The target was an ANTAR domain-containing protein from Streptomyces.

Target sequence: MTDNKDLLDEIAALQREVEQLRHALVSHAVVDQAIGVLRAVHGLDGQESWDVLQRVSQNTNVKLREVAEDVLRWAASGRLPDGIDPALREAVTAVDPTLRRPVLAPGHRGPRGTARPAPSGAEQWADGAATP

Starting minibinder sequence: SRLLRAFYDELRERGVSEEEARFLTRAFRAFLEEFGEERLRALSSDEAFDEFLSFLYRNPIYGAALDISFSELKEVFKAVLRSQ

This is the structural model for those sequences.
């Protein structure tokens, strides 16, 4: 039998869950916008762009949403935090080695295939996998 | 399941709030239901985490909303698999 205190506790718990879901929606939008920036700047597809963001998050111990916010700020201002800038460049190169910063060597082309392929996971899943 | 409980407990041991630990565990449960627990145990911990990353990409309500870094998520994930 539920009294008013139990109901108030349940309402508070639900309010916290609603707020968490609202943060999730905002985070999703921010990450999608950062993916768009990476697609435009580096020519990466959506999965490759997401892979860049998650690699930066892993290598810098920064939350994915914060990495995405840094990318958006960079698109607007041209500035990245010192720790994020090198991690981002490295992640882009890891995903697509042809995007590495060129050394001004005449006519040189780096060997293709020395970098690992982007982790696509395509062997595991078809397009249009599980929805919420 | 023993994996879900271990995942939740590892998060809480690391100071993740109850609300965040429940959300992250919900994401992990959805992953296990889709991928298969036995299939997951056949992989190395690095391979298993890569599969979880792929799941998070396909399910952005989870993947974009995590309130920990992917570095910390990786450590939790690997610790749980080693303990099982």
């Amino acid at each position: 039998m539920t009294d008013n205190k139990d109901l108030l506790d349940e309402i508070a718990a639900l309010q916290r869950e609603v707020e968490q879901l609202r943060h999730a929606l905002v985070s999703h939008a921010v990450v999608d916008q950062a993916i768009g920036v990476l697609r435009a700047v580096h020519g990466l597809d959506g999965q490759e762009s997401w892979d860049v963001l998650q690699r930066v998050s892993q290598n810098t111990n920064v939350k994915l949403r914060e990495v995405a916010e840094d990318v958006l700020r960079w698109a607007a201002s041209g500035r990245l935090p010192d720790g994020i800038d090198p991690a981002l460049r490295e992640a882009v190169t890891a995903v697509d080695p042809t995007l590495r910063r060129p050394v001004l060597a005449p006519g040189h082309r780096g060997p293709r295939g020395t970098a690992r392929p982007a982790p696509s996971g395509a062997e595991q899943w078809a397009d249009g996998a599980a929805t919420p | 399941s023993r994996l879900l409980r271990a995942f939740y407990d590892e998060l809480r041991e690391r100071g993740v709030s109850e609300e965040e630990a429940r959300f992250l565990t919900r994401a992990f449960r959805a992953f296990l239901e889709e991928f298969g627990e036995e299939r997951l145990r056949a992989l190395s911990s690095d391979e298993a985490f890569d599969e979880f990353l792929s799941f998070l990409y396909r399910n952005p309500i989870y993947g974009a909303a995590l309130d920990i870094s992917f570095s910390e998520l990786k450590e939790v994930f690997k610790a749980v698999l080693r303990s099982q």

All structures and effects described here were computed predictions, not measurements.

## Design 1: E51L

E51L was a poorer predicted binder than the starting design. The binder's Glu51, in helix 4, had no steady contact with the target, and with leucine there the complex could not be modelled confidently. The mutation traded a charge for a hydrophobic side chain, but the contacts did not explain the loss.

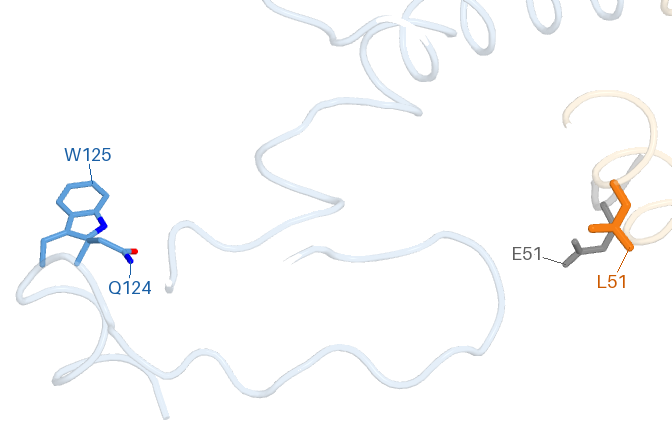
E51L near target Gln124 and Trp125, with the old side chain in gray, the new one in orange and target residues in blue. Each close-up shows one of several predicted models, with close polar atoms joined by dashes; the discussion ignores those that don't recur across predictions.

## Design 2: F70N

The calculation strongly disfavored F70N, so the start remained the running best. In binder helix 6, Phe70 had rested against target Trp50, Ser57, Gln58 and Leu64, with a backbone hydrogen bond to Ser57. The variant had no reliable placement, probably because a small polar amide could not cover the surface that the ring had.

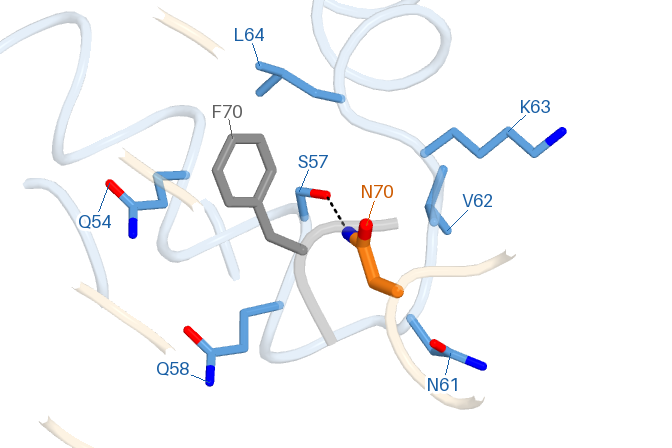
F70N among target residues including Ser57, Gln58 and Leu64.

## Design 3: S69N

S69N was a better predicted binder and became the running best. Ser69, in the binder loop before helix 6, had hydrogen-bonded to target Asn61 and packed against Asn61 and Val62. Asparagine bonded to both the backbone and the side chain of Asn61, which its longer reach may have allowed.

The binder also shifted. Its Phe49 and Asp50 reached target Gln58 and its Ser54 bonded to target Trp50, while its Tyr57 and Ala64 lost some packing. The gain could have come partly from this repositioning.

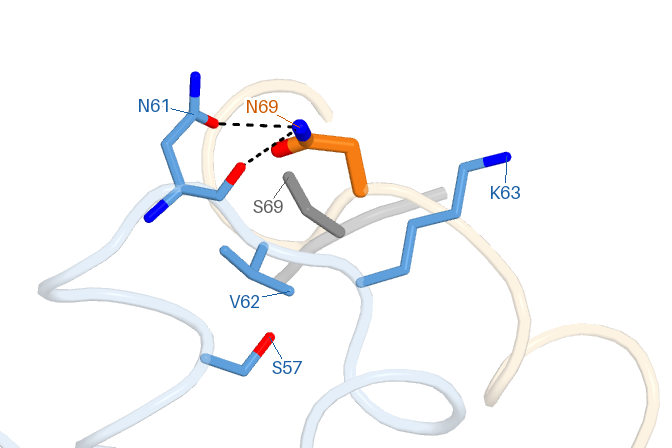
S69N beside target Ser57, Asn61, Val62 and Lys63.

## Design 4: R26I

R26I gave a much poorer predicted binder than the running best. Arg26, in binder helix 2, had formed a salt bridge with target Glu17 in the starting design, but by now only grazed target Gln20. Isoleucine left the docking uncertain, an effect too large for that faint contact to explain.

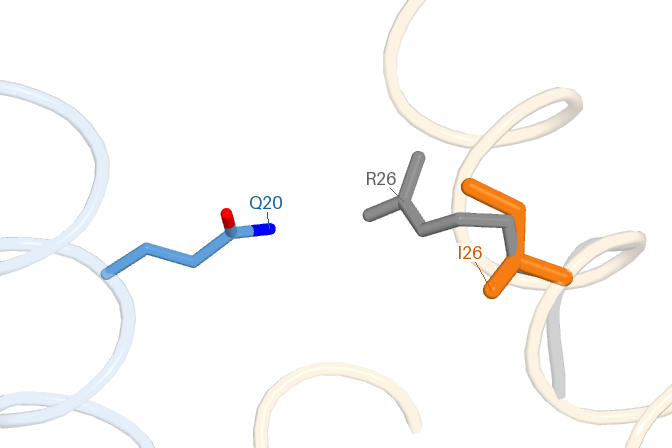
R26I near target Gln20, with the variant laid onto the earlier design's pose.

## Design 5: S1Q+D50R+Y62L+L66F

S1Q+D50R+Y62L+L66F was heavily disfavored by the calculation and yielded no trustworthy complex. The binder's loop residues Ser1 and Tyr62 had made no steady target contact, while its Asp50, in helix 4, had hydrogen-bonded to target Gln58. Its Leu66, in helix 5, had sat against target His28, Val31, Trp50 and Leu64 and bonded backbone to backbone with Arg65. Reversing the charge at position 50 might have hurt, but this design could not separate the four mutations.

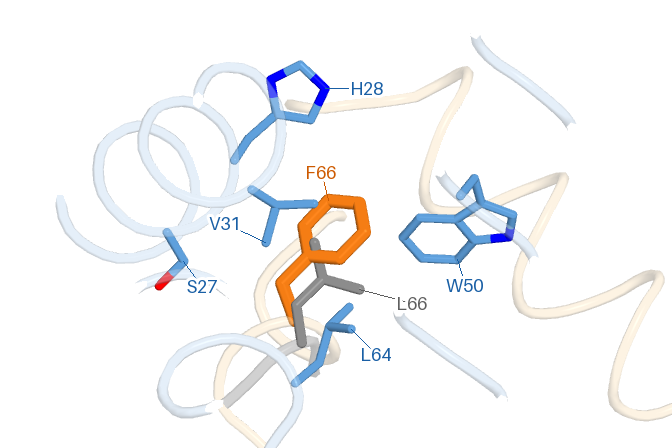
L66F with target Ser27, His28, Val31, Trp50 and Leu64.

## Design 6: F23L+I61V+A64L+L66V

F23L+I61V+A64L+L66V was a far poorer predicted binder, with no dependable pose. In the running best, binder Phe23 in helix 2 had brushed target Gln20, and binder Ala64 in helix 5 had brushed target Ala24 and Ser27. The binder's loop residue Ile61 had packed against target Leu21. The two valines may have thinned the hydrophobic packing at positions 61 and 66, or the new leucine may have crowded the target, but none was tested alone.

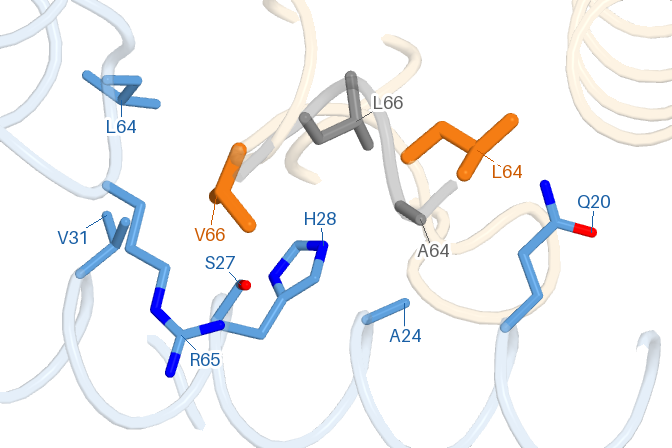
L66V and A64L facing target residues including Ala24, Ser27, His28 and Val31.

## Design 7: L66F

L66F alone was favored by the calculation and joined S69N in the running best. Like leucine, the binder's Phe66 packed against target His28, Val31, Trp50 and Leu64. It kept the backbone hydrogen bond with target Arg65 and added one with Leu64. Nearby, binder Asp67 gained a hydrogen bond to target Ser27, and binder Asn69 and Phe70 gained packing against target Asn61 and Gln58, respectively.

The larger, flat ring probably filled this mostly nonpolar patch more completely. The result also suggested that the loss in design 5 involved its other mutations, alone or in combination with this one.

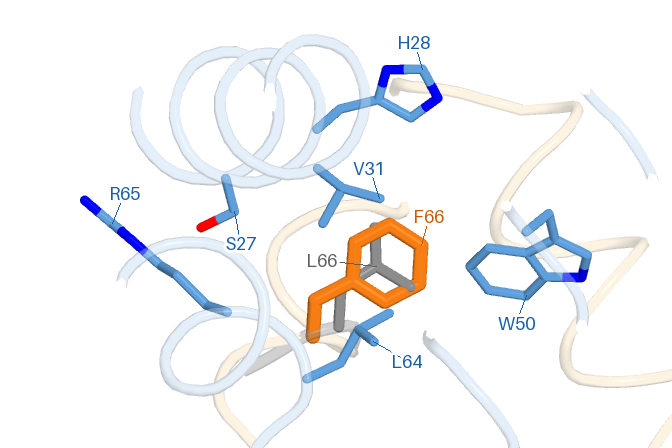
L66F against target His28, Val31, Trp50, Leu64 and Arg65.

## Design 8: F23E+N69S+S71G+K74A

F23E+N69S+S71G+K74A made a better predicted binder and was carried forward along with L66F. Binder Asn69 had by then only been packing against target Asn61, and the return to serine restored a hydrogen bond to it and contact with Val62. Binder Glu23 skimmed target Gln20, where Phe23 had no longer made steady contact.

In binder helix 6, Ser71 had hydrogen-bonded to target Gln58 and Asn61, and Lys74 to Gln58. Gly71 kept only light contact, and Ala74 had nothing steady. The pose shifted, giving binder Ile68 a backbone bond with target Leu64, while binder Phe70 gained packing on target Trp50 and a backbone bond to Ser57. Better seating of this stretch may have outweighed the losses here and elsewhere, although no single mutation could be credited.

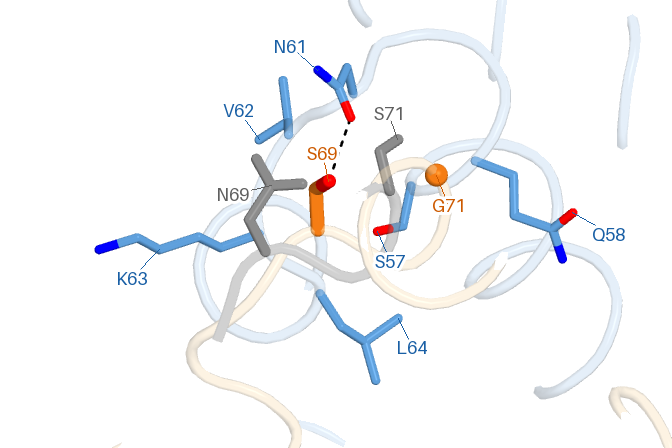
N69S and S71G beside target Ser57, Gln58, Asn61 and Val62.

## Design 9: F70N

Made on the new running best, F70N was strongly disfavored by the calculation. Binder Asn70 kept the backbone hydrogen bond to target Ser57 and packed against Ser57 and Gln58, but lacked the ring's contacts with Trp50, Gln54 and Leu64. The binder's Ile68 and Glu72 also lost their backbone bonds to the target. Large losses in two backgrounds suggested that this position depended on hydrophobic bulk, which new polar contacts elsewhere did not replace.

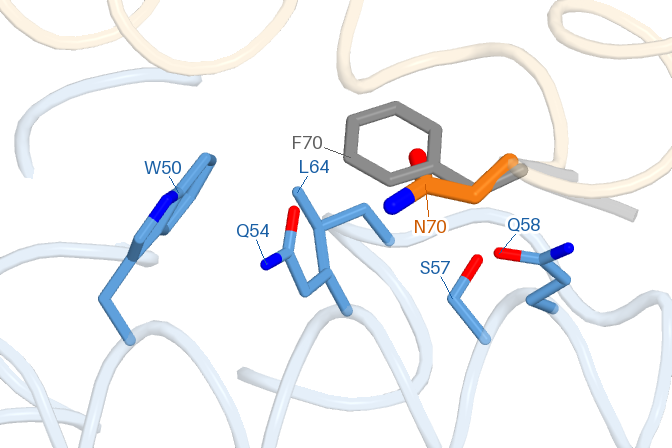
F70N with target Trp50, Gln54, Ser57, Gln58 and Leu64.

## Design 10: F66D

F66D was a much poorer predicted binder. Binder Asp66 left the patch that phenylalanine had occupied, hydrogen-bonding instead to target His23 and Ser27 and, through its backbone, to Lys63. The binder moved, and its backbone pairing with target Leu64 and Arg65 disappeared. Burying a carboxylate among nonpolar side chains is costly, which probably drove the rearrangement.

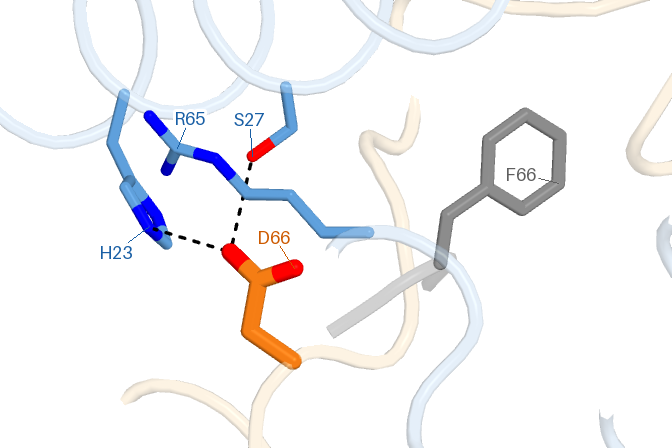
F66D near target His23, Ser27 and Arg65, with the old binder laid onto the new pose.

## Design 11: E23Y+P60Y+F66S+G71T

The calculation disfavored E23Y+P60Y+F66S+G71T by a wide margin and could not place it with confidence. The binder's loop residue Pro60 had leaned on target His28, while its Glu23 and Gly71 had made only glancing contacts. All three became bulkier as binder Phe66 shrank to a polar serine. Losing that ring was a plausible cause, though the other mutations could have contributed.

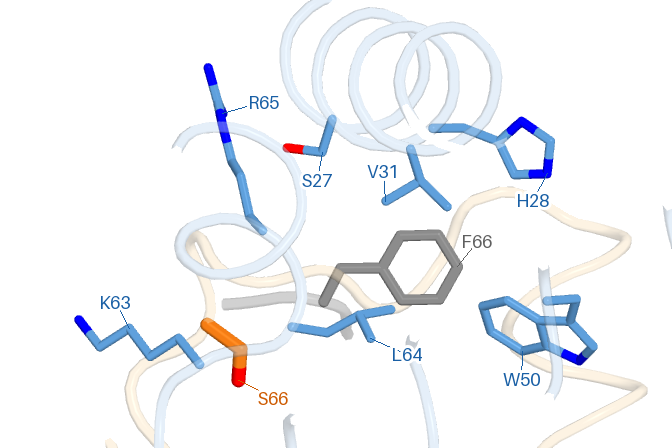
F66S near target His28, Val31, Trp50 and Leu64, with the variant laid onto the earlier design's pose.

## Design 12: G63P

With G63P, the design was a far poorer predicted binder. Gly63, in binder helix 5, had lightly touched target Ala24 and Ser27, whereas proline packed against His23 and Ala24. The pose changed, and binder Tyr57 lost its packing on target His28 and its hydrogen bonds to His28 and Asp32, meeting Gly46 instead. Proline's bulk or its rigid backbone may have pushed the binder out of position.

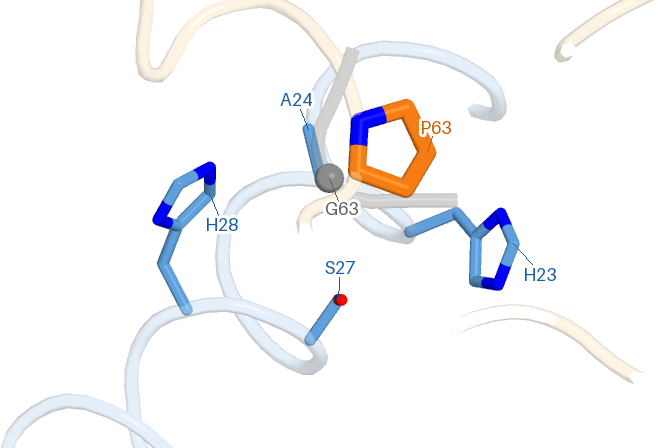
G63P beside target His23, Ala24, Ser27 and His28.

## Design 13: E23W

E23W was sharply disfavored by the calculation. Where binder Glu23 had just reached target Gln20, tryptophan packed against both Gln20 and Leu21. The binder shifted and gained further contacts, including its Phe49 and Phe70 against target Gln58. These additions did not explain the drop, and they showed that more contact need not mean better predicted binding.

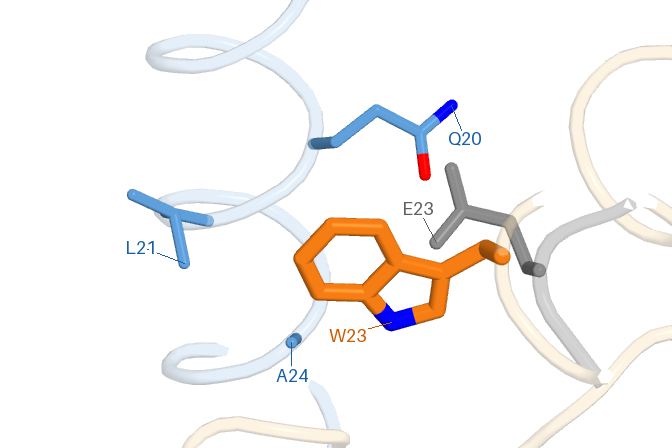
E23W against target Gln20, Leu21 and Ala24.

## Design 14: F66A

F66A produced a much poorer predicted binder. Binder Ala66 kept the backbone bond with target Arg65 and packed against it, but no longer reached His28, Val31, Trp50 or Leu64. As with G63P, the pose shifted and binder Tyr57 left target His28 and Asp32 for Gly46. Since alanine introduced no charge, the result pointed to side-chain size as important here, perhaps also for holding Tyr57 in place.

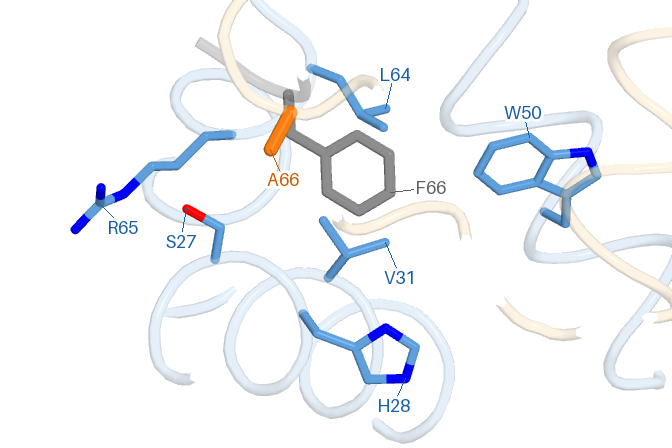
F66A with target His28, Val31, Trp50, Leu64 and Arg65.

## Design 15: L56K

The calculation strongly disfavored L56K and found no convincing arrangement of the two chains. Leu56, in binder helix 4, had made only marginal contact with target His28, so the interface offered little explanation. A charged lysine may have disturbed the binder's own hydrophobic packing.

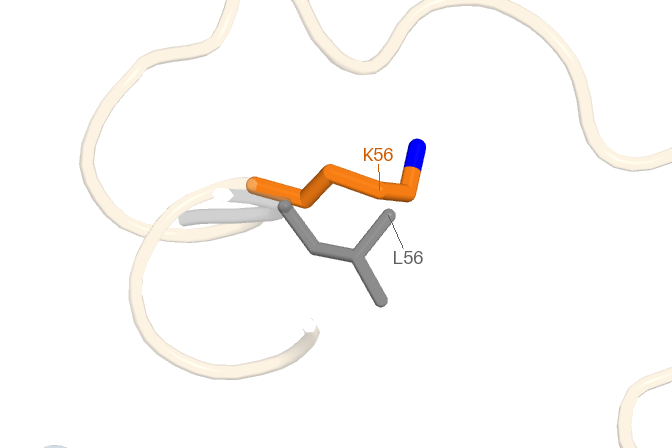
L56K, with no target residue close enough to be drawn.

## Design 16: L53D+Y57L+F66Y+I68Y

L53D+Y57L+F66Y+I68Y was a far poorer predicted binder, and its docking was unresolved. In binder helix 4, Leu53 had packed against target Gln54, while Tyr57 had spanned target His28, Asp32, Ile35, Trp50 and Trp125 and hydrogen-bonded to the first two. Binder Phe66 had covered the nonpolar patch, and the binder's loop residue Ile68 had paired with the backbone of target Leu64. With so much of the interface altered together, the loss could not be assigned to one mutation.

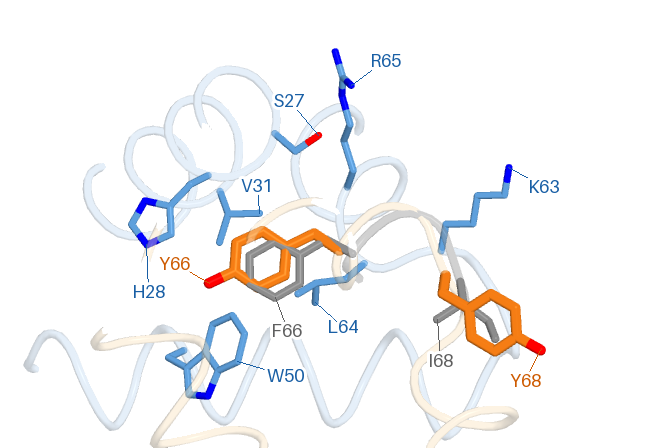
F66Y and I68Y near target His28, Val31, Trp50, Lys63 and Leu64.

## Design 17: S69T

S69T was disfavored by the calculation. Binder Thr69 still packed against target Asn61 and Val62 and added Lys63, but lacked serine's hydrogen bond to Asn61. Binder Glu72 also lost its backbone bond to that residue. The extra methyl group may have spoiled the local geometry, and new hydrogen bonds from binder Glu23 and Asp67 apparently did not compensate.

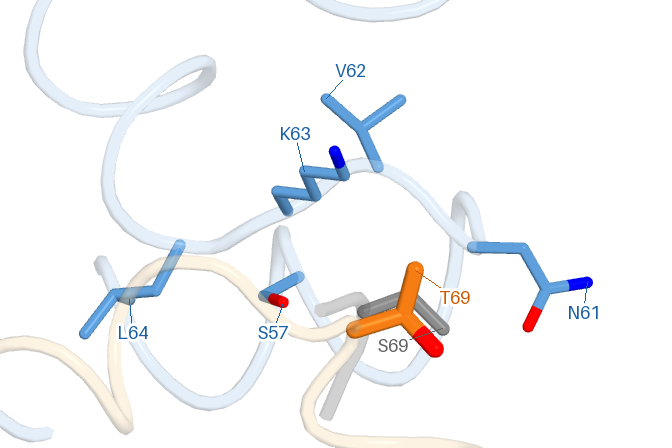
S69T beside target Asn61, Val62 and Lys63.

## Design 18: G63V

G63V was a much poorer predicted binder than the running best and could not be positioned reliably. Binder Gly63 had only skirted target Ala24 and Ser27. Together with the proline result, this suggested either little room for a side chain or a need for glycine's backbone freedom.

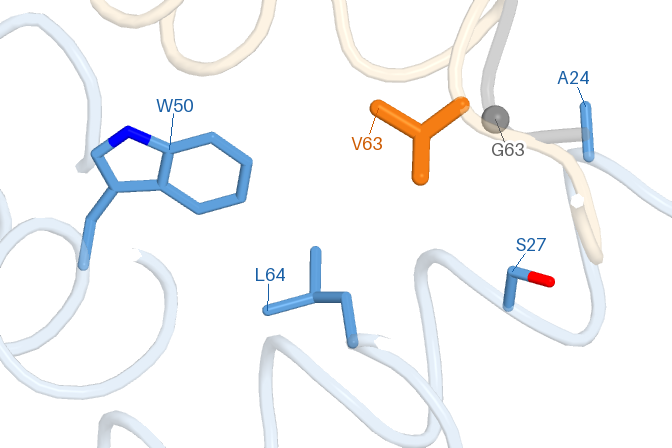
G63V near target Ala24, Ser27, Trp50 and Leu64.

## The overall best

Design 8 ranked best and was a far better predicted binder than the start, with a confidently modelled interface. It carried F23E+L66F+S71G+K74A, position 69 having returned to serine.

Final sequence: SRLLRAFYDELRERGVSEEEARELTRAFRAFLEEFGEERLRALSSDEAFDEFLSFLYRNPIYGAAFDISFGELAEVFKAVLRSQ

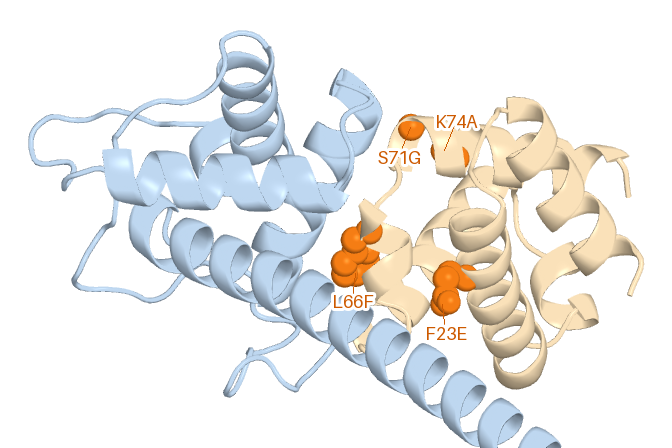
The whole final complex, with the target in pale blue, the binder in pale orange and the side chains that differ from the start as orange spheres.

## What this target wants from a binder

The predictions favored two large hydrophobic side chains around target Trp50 and Leu64, supplied by binder Phe66 and Phe70. At position 66, phenylalanine outranked leucine, while alanine and aspartate cost heavily, as did asparagine at 70. Binder Tyr57 added broad packing and a hydrogen bond to target Asp32, although it was never mutated alone.

Around these rings, the favored pose paired the backbone of binder residues 66 and 68 with target Leu64, and that of 66 with Arg65. Binder position 69 appeared to suit a small polar residue able to bond to target Asn61. Asparagine beat serine in the starting background, and serine beat threonine in the final one. Binder Glu23, Gly71 and Ala74 were favored only as a group with the restored Ser69.

The predictions also favored keeping binder Gly63, Leu56, Arg26 and Glu51 despite their slight or absent target contacts. They argued against proline or valine at 63, lysine at 56, tryptophan at 23, and small or polar replacements for the rings at 66 and 70.